The target is barrier-to-autointegration factor from zebrafish (Danio rerio), a small DNA-binding protein.

Target sequence: MSSTSQKHKDFVAEPMGEKSVMALAGIGEVLGKRLEEKGFDKAYVVLGQFLVLRKDEELFREWLKDTCGANTKQQGDCYSCLREWCDSFL

The binder is a nanobody, with this starting sequence: QWQLVESGGGLVQAGGSLRLSCTASGFTVSIVGMGWYRQTAGNEREWVAFINLGGVTRYADSVKGRFTISRDNAKNTVYLQMNSLKPEDTAVYYCAARTLYNIGRPHWGQGTPVTVSS

Modelled complex:
Amino acid sequence: MSSTSQKHKDFVAEPMGEKSVMALAGIGEVLGKRLEEKGFDKAYVVLGQFLVLRKDEELFREWLKDTCGANTKQQGDCYSCLREWCDSFL
Amino acid sequence: QWQLVESGGGLVQAGGSLRLSCTASGFTVSIVGMGWYRQTAGNEREWVAFINLGGVTRYADSVKGRFTISRDNAKNTVYLQMNSLKPEDTAVYYCAARTLYNIGRPHWGQGTPVTVSS
């Protein structure tokens, strides 16, 4: 059985549109509020940062940790979510 | 100036088929993501289908197995083949182009109405 969450599956199933940053796997209310405070209120803004970092896993994980305090699992979940979304929709 | 022109809509009986076309000008469809959305009166636009730069296709659950999105780069056109149509597919269908600039809010065409009668 996959360890992929329902949140991940829901996010990658369709275009992200104007979805909140909290729609991203690994990003709950606590991390989402921290990201919003720094101007990352929509999932597409976080996608923008991911793309600026050229989808580099280590750079993106470190940025997420530094920006909102994401732990190792949250970093991985968010990275995987965005990477898979890009494979389908970008 | 980017323009998208949808065509192919009309009235069709349930169980029937239609093919919608979306012709682009001002940009090349093969270098952007292209999608179809639909809207019924009083509701937000609903995503239907998408084709990315690499040709990967995705569909909303409500249309999987019945609708097919495709791209003809020589004609700069994206198609939506709609089979086994149902009355609930009645809507105005919009073609959309998506780039980094408009990933949250795609560039839209004018729409083409589709009515599926029972």

Residues are numbered sequentially along each chain, not by an antibody scheme. The site on the target includes the loop from Glu14 to Glu18, the helical residues Tyr44, Leu47 and Leu51, and the C-terminal stretch from Trp85 to Leu90. All structures and outcomes here are computed, and none has been confirmed by experiment. Each mutant is compared with the parent sequence, the best design up to that point.

What happens to binding in the L53I, R105H mutant? It likely stays put. The mutations reshape a hydrophobic side chain in CDR2 and replace a long, positive one in CDR3. Neither the starting design nor the mutant can be placed reliably on the target, so there are no contacts to compare, and the parent sequence stays.

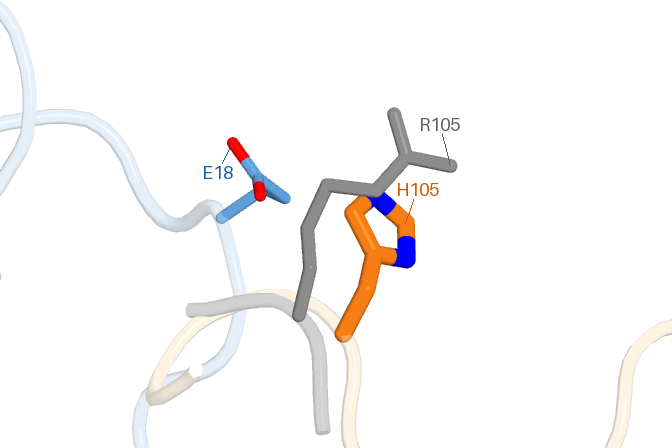
R105H is shown with target Glu18, with the old side chain in gray, the new one in orange and the target in blue. In every panel, a dashed line is a polar contact in that particular model; the text follows the consensus of the predictions, so the two can differ.

Is R98Q with R105H likely to strengthen binding? Yes, likely by a large margin. The nanobody now takes a well-defined position, where its Gln98 hydrogen-bonds to the backbone of target Phe89 and its His105 lies against target Glu18 and hydrogen-bonds to it. R105H did not help alongside L53I, which suggests that R98Q matters, alone or in partnership with it. A shorter, neutral amide may fit beside the target backbone where arginine cannot. Both mutations enter the parent sequence.

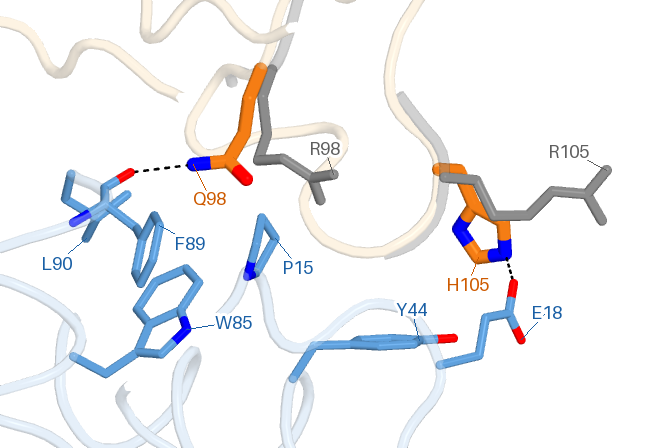
R98Q and R105H are shown with target Pro15, Glu18, Tyr44, Trp85, Phe89 and Leu90.

Which direction does the predicted affinity move with F50W and G104A? Downward. In CDR2, Trp50 rests against target Phe89 as Phe50 does, and adds a hydrogen bond to its backbone. In CDR3, Ala104 presses on target Glu18 and Tyr44, which Gly104 only grazes. Binder Leu53 gains packing and a backbone hydrogen bond with target Leu90, while binder Leu100 shifts from Leu90 to target Leu47.

However, the nanobody's Asn52 and Gln98 lose their hydrogen bonds to the backbone of target Ser88 and Phe89, respectively. The larger ring may displace its neighbors, though this mutant cannot separate the two mutations. Neither is kept.

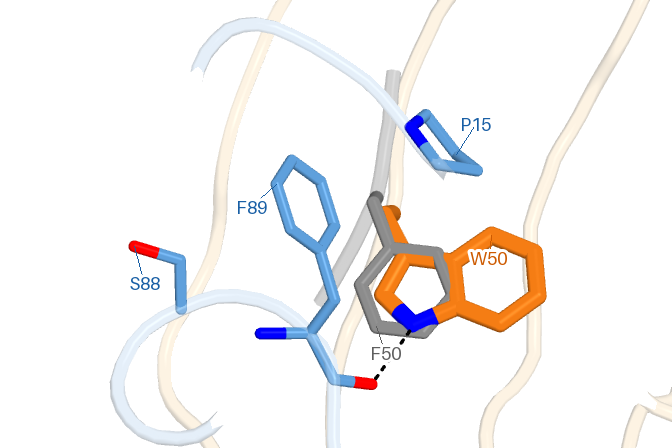
F50W is shown with target Pro15, Ser88 and Phe89.

What happens to binding with N52H, L53Y and V56H? It likely drops sharply. In the parent sequence, Asn52 hydrogen-bonds to the backbone of target Asp87 and Ser88 and nestles against Ser88, Phe89 and Leu90, while the binder's Leu53 and Val56 make only glancing contact. With three rings added to CDR2, the mutant has no reliable placement and is set aside. Losing the asparagine is a plausible cause, but crowding by the other two may contribute.

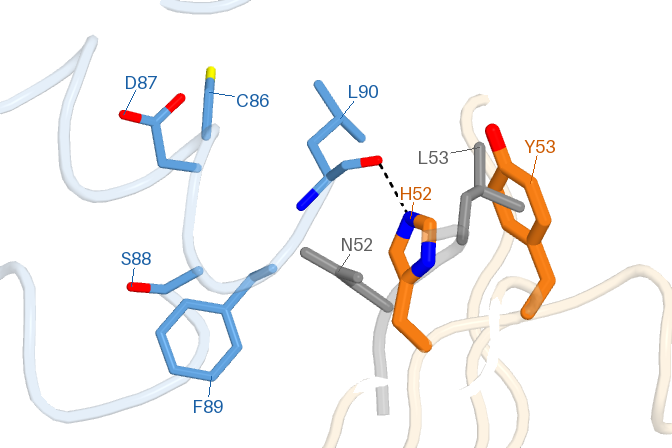
N52H and L53Y are shown with target residues Cys86 to Leu90.

Are G54N, T57I and G104A likely to strengthen binding? No, together they are probably neutral. Binder positions 54 and 57 make no lasting contact with the target before or after mutation. The methyl group of Ala104 again meets target Glu18 and Tyr44, while binder Asn52 loses its packing against target Leu90. The parent sequence is unchanged.

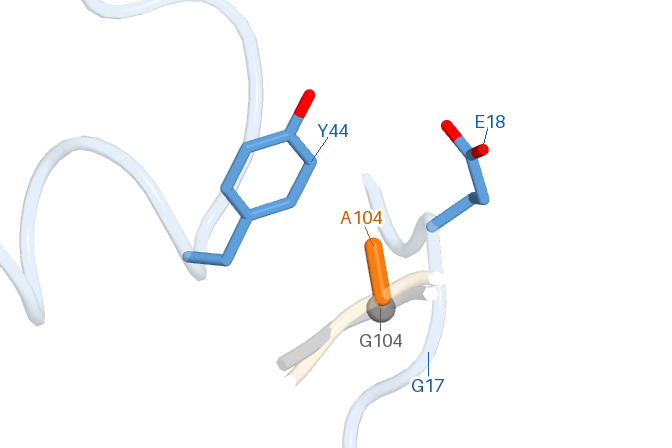
G104A is shown with target Gly17, Glu18 and Tyr44.

Which way does the predicted affinity move with R58K and G104A? It stays about level. The nanobody's Arg58 lies along target Ser88 and Phe89 and hydrogen-bonds to Ser88, whereas lysine keeps only the packing. Ala104 adds the same contacts as before, binder Asn52 gains a hydrogen bond to the backbone of target Leu90, and binder Ile103 loses touch with target Leu47. The arginine's hydrogen bond seems either dispensable or offset by the gains. Neither mutation is adopted.

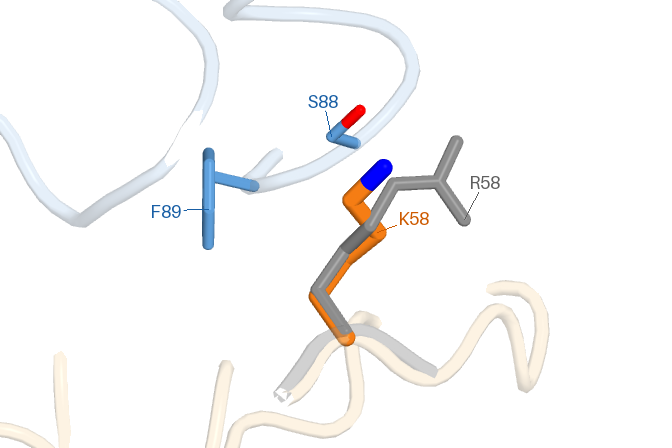
R58K is shown with target Ser88 and Phe89.

What happens to binding in the F50V, N52H mutant? It likely falls a long way. Valine removes the ring that rests on target Phe89, and histidine replaces the compact amide that holds the target backbone. No dependable complex is predicted, and the parent sequence stays. Both mutants carrying N52H have lost their placement, which casts suspicion on it, although neither tests it alone.

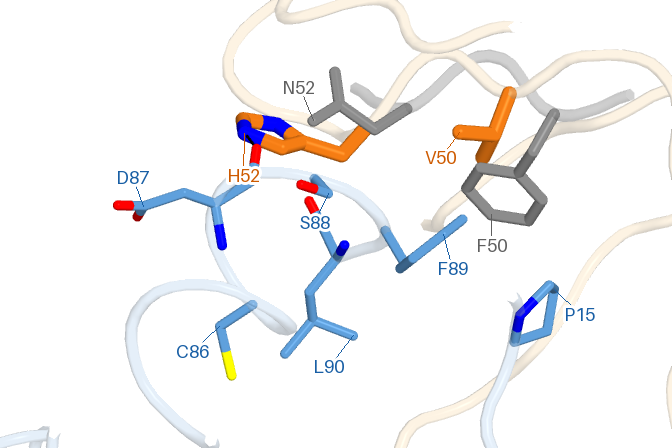
F50V and N52H are shown with target Pro15 and Cys86 to Leu90.

Is L53I with G104A likely to strengthen binding? No, it is probably neutral. Ile53 skims target Leu90 just as leucine does, and Ala104 again leans on target Glu18 and Tyr44. Binder Asn52 trades its hydrogen bond to the backbone of target Ser88 for one to Leu90, and binder Ile103 parts from target Leu47. The pair is not taken up. With G104A now present in three neutral mutants, F50W looks the likelier cause of the decline when those two were paired.

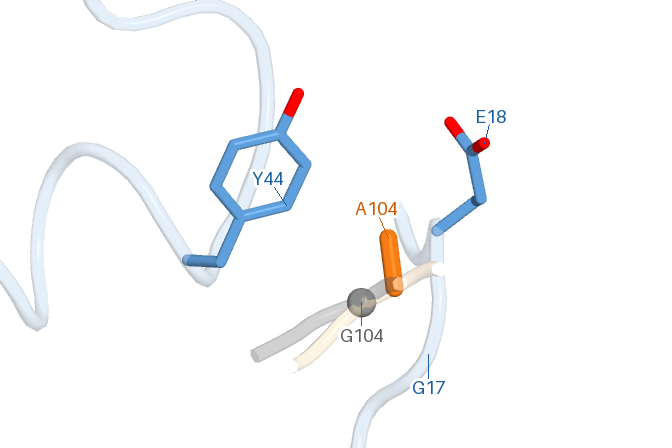
G104A is shown beside target Gly17, Glu18 and Tyr44.

Which direction does the computed affinity move with L53I and G54N? Nowhere to speak of. Ile53 sits more closely against target Leu90 than leucine does, and binder Asn52 gains a hydrogen bond to that residue's backbone. Asn54, like glycine, finds no steady partner. The added contacts bring no evident benefit, so the parent sequence stands.

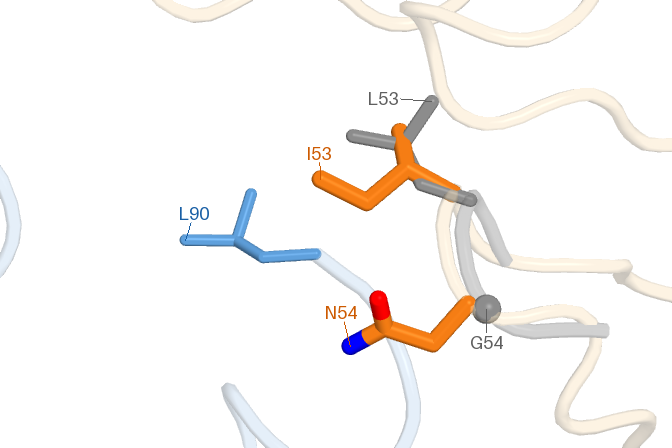
L53I and G54N are shown with target Leu90.

What happens to binding with F50A and I103V? It likely goes down steeply. Ala50 still touches target Phe89, but offers a methyl group in place of a ring. The nanobody's Ile103 reaches target Met16, Leu47 and Trp85, whereas the shorter valine misses Trp85. The hydrogen bond from binder Gln98 to the target backbone also disappears. Burying less hydrophobic surface probably explains the loss, though each mutation's share is unknown. Both are dropped.

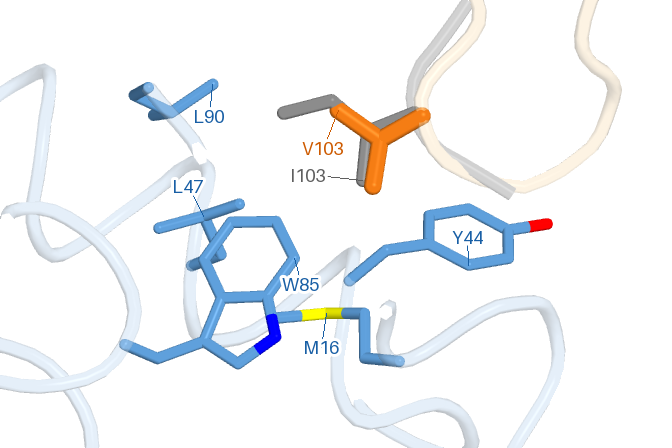
I103V is shown with target Met16, Tyr44, Leu47, Trp85 and Leu90.

Are L53I, L100V and G104A likely to strengthen binding? Yes, likely. In CDR3, Leu100 contacts target Leu90, while Val100 contacts both Leu90 and Leu51. Ile53 still only brushes Leu90, and Ala104 settles against target Glu18 and Tyr44. Because L53I with G104A is neutral in the same parent sequence, the comparison points to L100V. Valine branches closer to the backbone, which may suit the space by the two target leucines. All three mutations are carried forward.

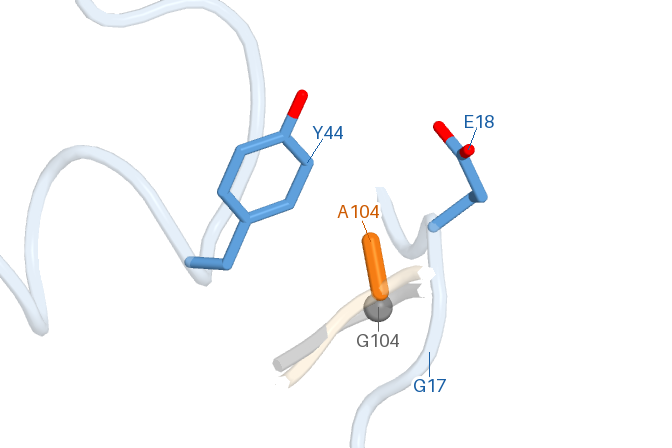
G104A is shown near target Gly17, Glu18 and Tyr44.

Which way does the predicted affinity move with V100I and A104G? It stays put. Ile100 keeps valine's contacts with target Leu51 and Leu90, consistent with their shared branching. Gly104 gives up alanine's packing on target Glu18 and Tyr44, while binder His105 picks up contact with Tyr44, perhaps in compensation. The parent sequence remains as it is.

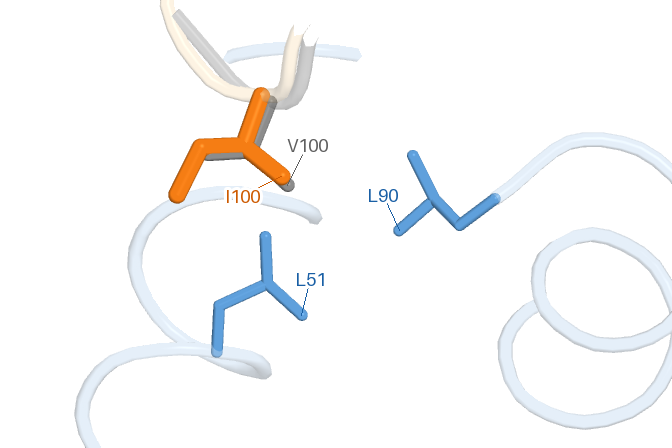
V100I is shown with target Leu51 and Leu90.

What happens to binding in the T57I, A104G mutant? It likely goes up slightly. Neither threonine nor isoleucine at binder position 57 holds a contact with the target, and restoring Gly104 leaves only a light touch on target Gly17, Glu18 and Tyr44. The contacts do not explain this small gain. The mutant becomes the parent sequence.

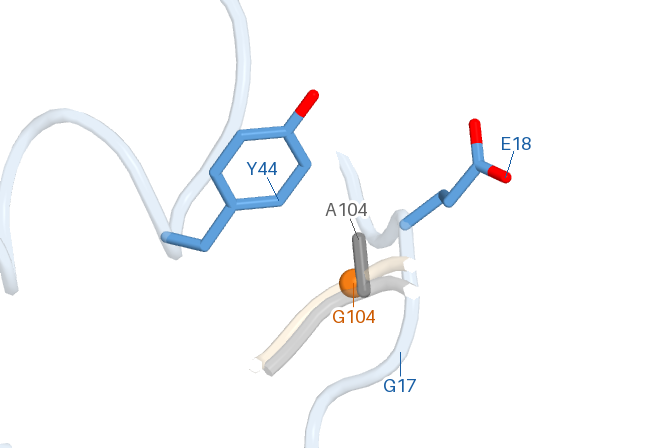
A104G is shown with target Gly17, Glu18 and Tyr44.

Is Q98Y with I103M likely to strengthen binding? No, it probably weakens it greatly. Tyr98 loses glutamine's hydrogen bond to the backbone of target Phe89 and finds no stable replacement. Met103 touches the same target residues that isoleucine now does: Met16, Tyr44, Leu47 and Trp85. Binder Val56 gains contact with target Ser88, but binder His105 no longer lies against target Glu18. The contacts implicate Q98Y, although the more flexible methionine could also carry a cost. Neither is kept.

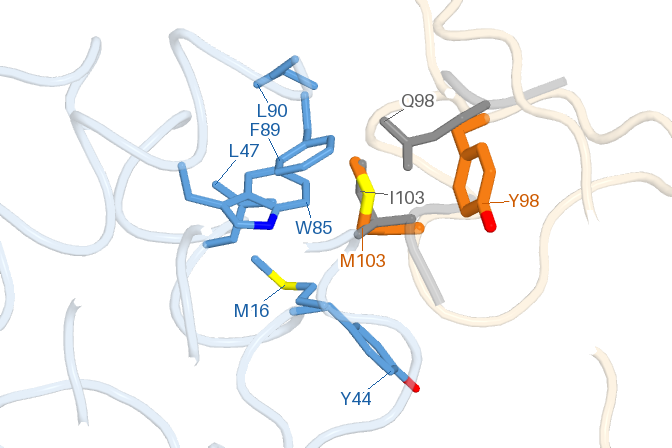
Q98Y and I103M are shown with target Met16, Tyr44, Leu47, Trp85, Phe89 and Leu90.

Which direction does the predicted affinity move with V100I and G104P? It holds about steady. Ile100 again preserves the contacts with target Leu51 and Leu90. Pro104 rests on target Tyr44, which glycine only grazes, but binder Ile103 loses contact with Tyr44 and Leu47. These changes may cancel, and the parent sequence is retained.

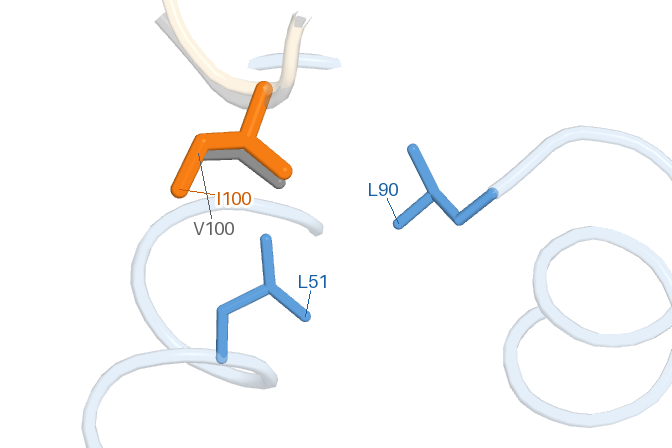
V100I is shown beside target Leu51 and Leu90.

The best design overall carries L53I, T57I, R98Q, L100V and R105H. It has a confidently modelled interface and is predicted to bind far better than the starting design.

Its sequence is: QWQLVESGGGLVQAGGSLRLSCTASGFTVSIVGMGWYRQTAGNEREWVAFINIGGVIRYADSVKGRFTISRDNAKNTVYLQMNSLKPEDTAVYYCAAQTVYNIGHPHWGQGTPVTVSS

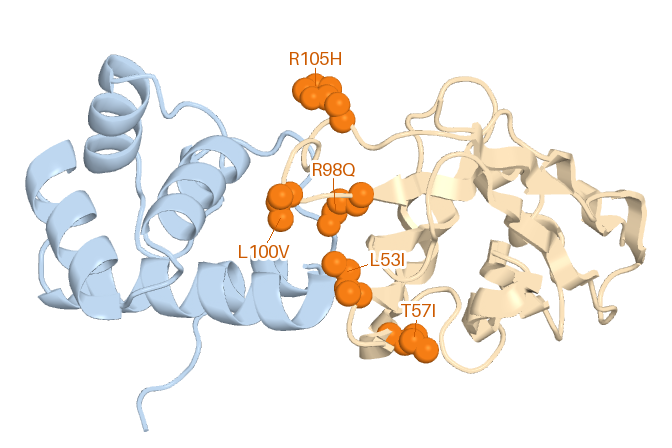
The whole final complex is shown with the target in pale blue, the binder in pale orange and the side chains that differ from the start as orange spheres.

The predictions favor a binder that holds the target's C-terminal backbone with small amides and covers the nearby hydrophobic side chains. The nanobody's Asn52 and Gln98 supply the hydrogen bonds to that backbone. Its Phe50, Arg58 and framework Trp47 surround target Phe89, with Trp47 also covering target Glu14 and Pro15. In CDR3, the preferred residues are valine or isoleucine at 100 against target Leu51 and Leu90, isoleucine at 103 against target Met16, Tyr44, Leu47 and Trp85, and histidine at 105 beside target Glu18 and Tyr44.

Binder positions 53, 54, 57 and 104 appear to tolerate modest changes, and 58 accepts lysine. The predictions argue against arginine or tyrosine at 98, added rings at and around 52, a larger or smaller side chain at 50, and shortening 103, with the caution that each was seen only alongside other changes.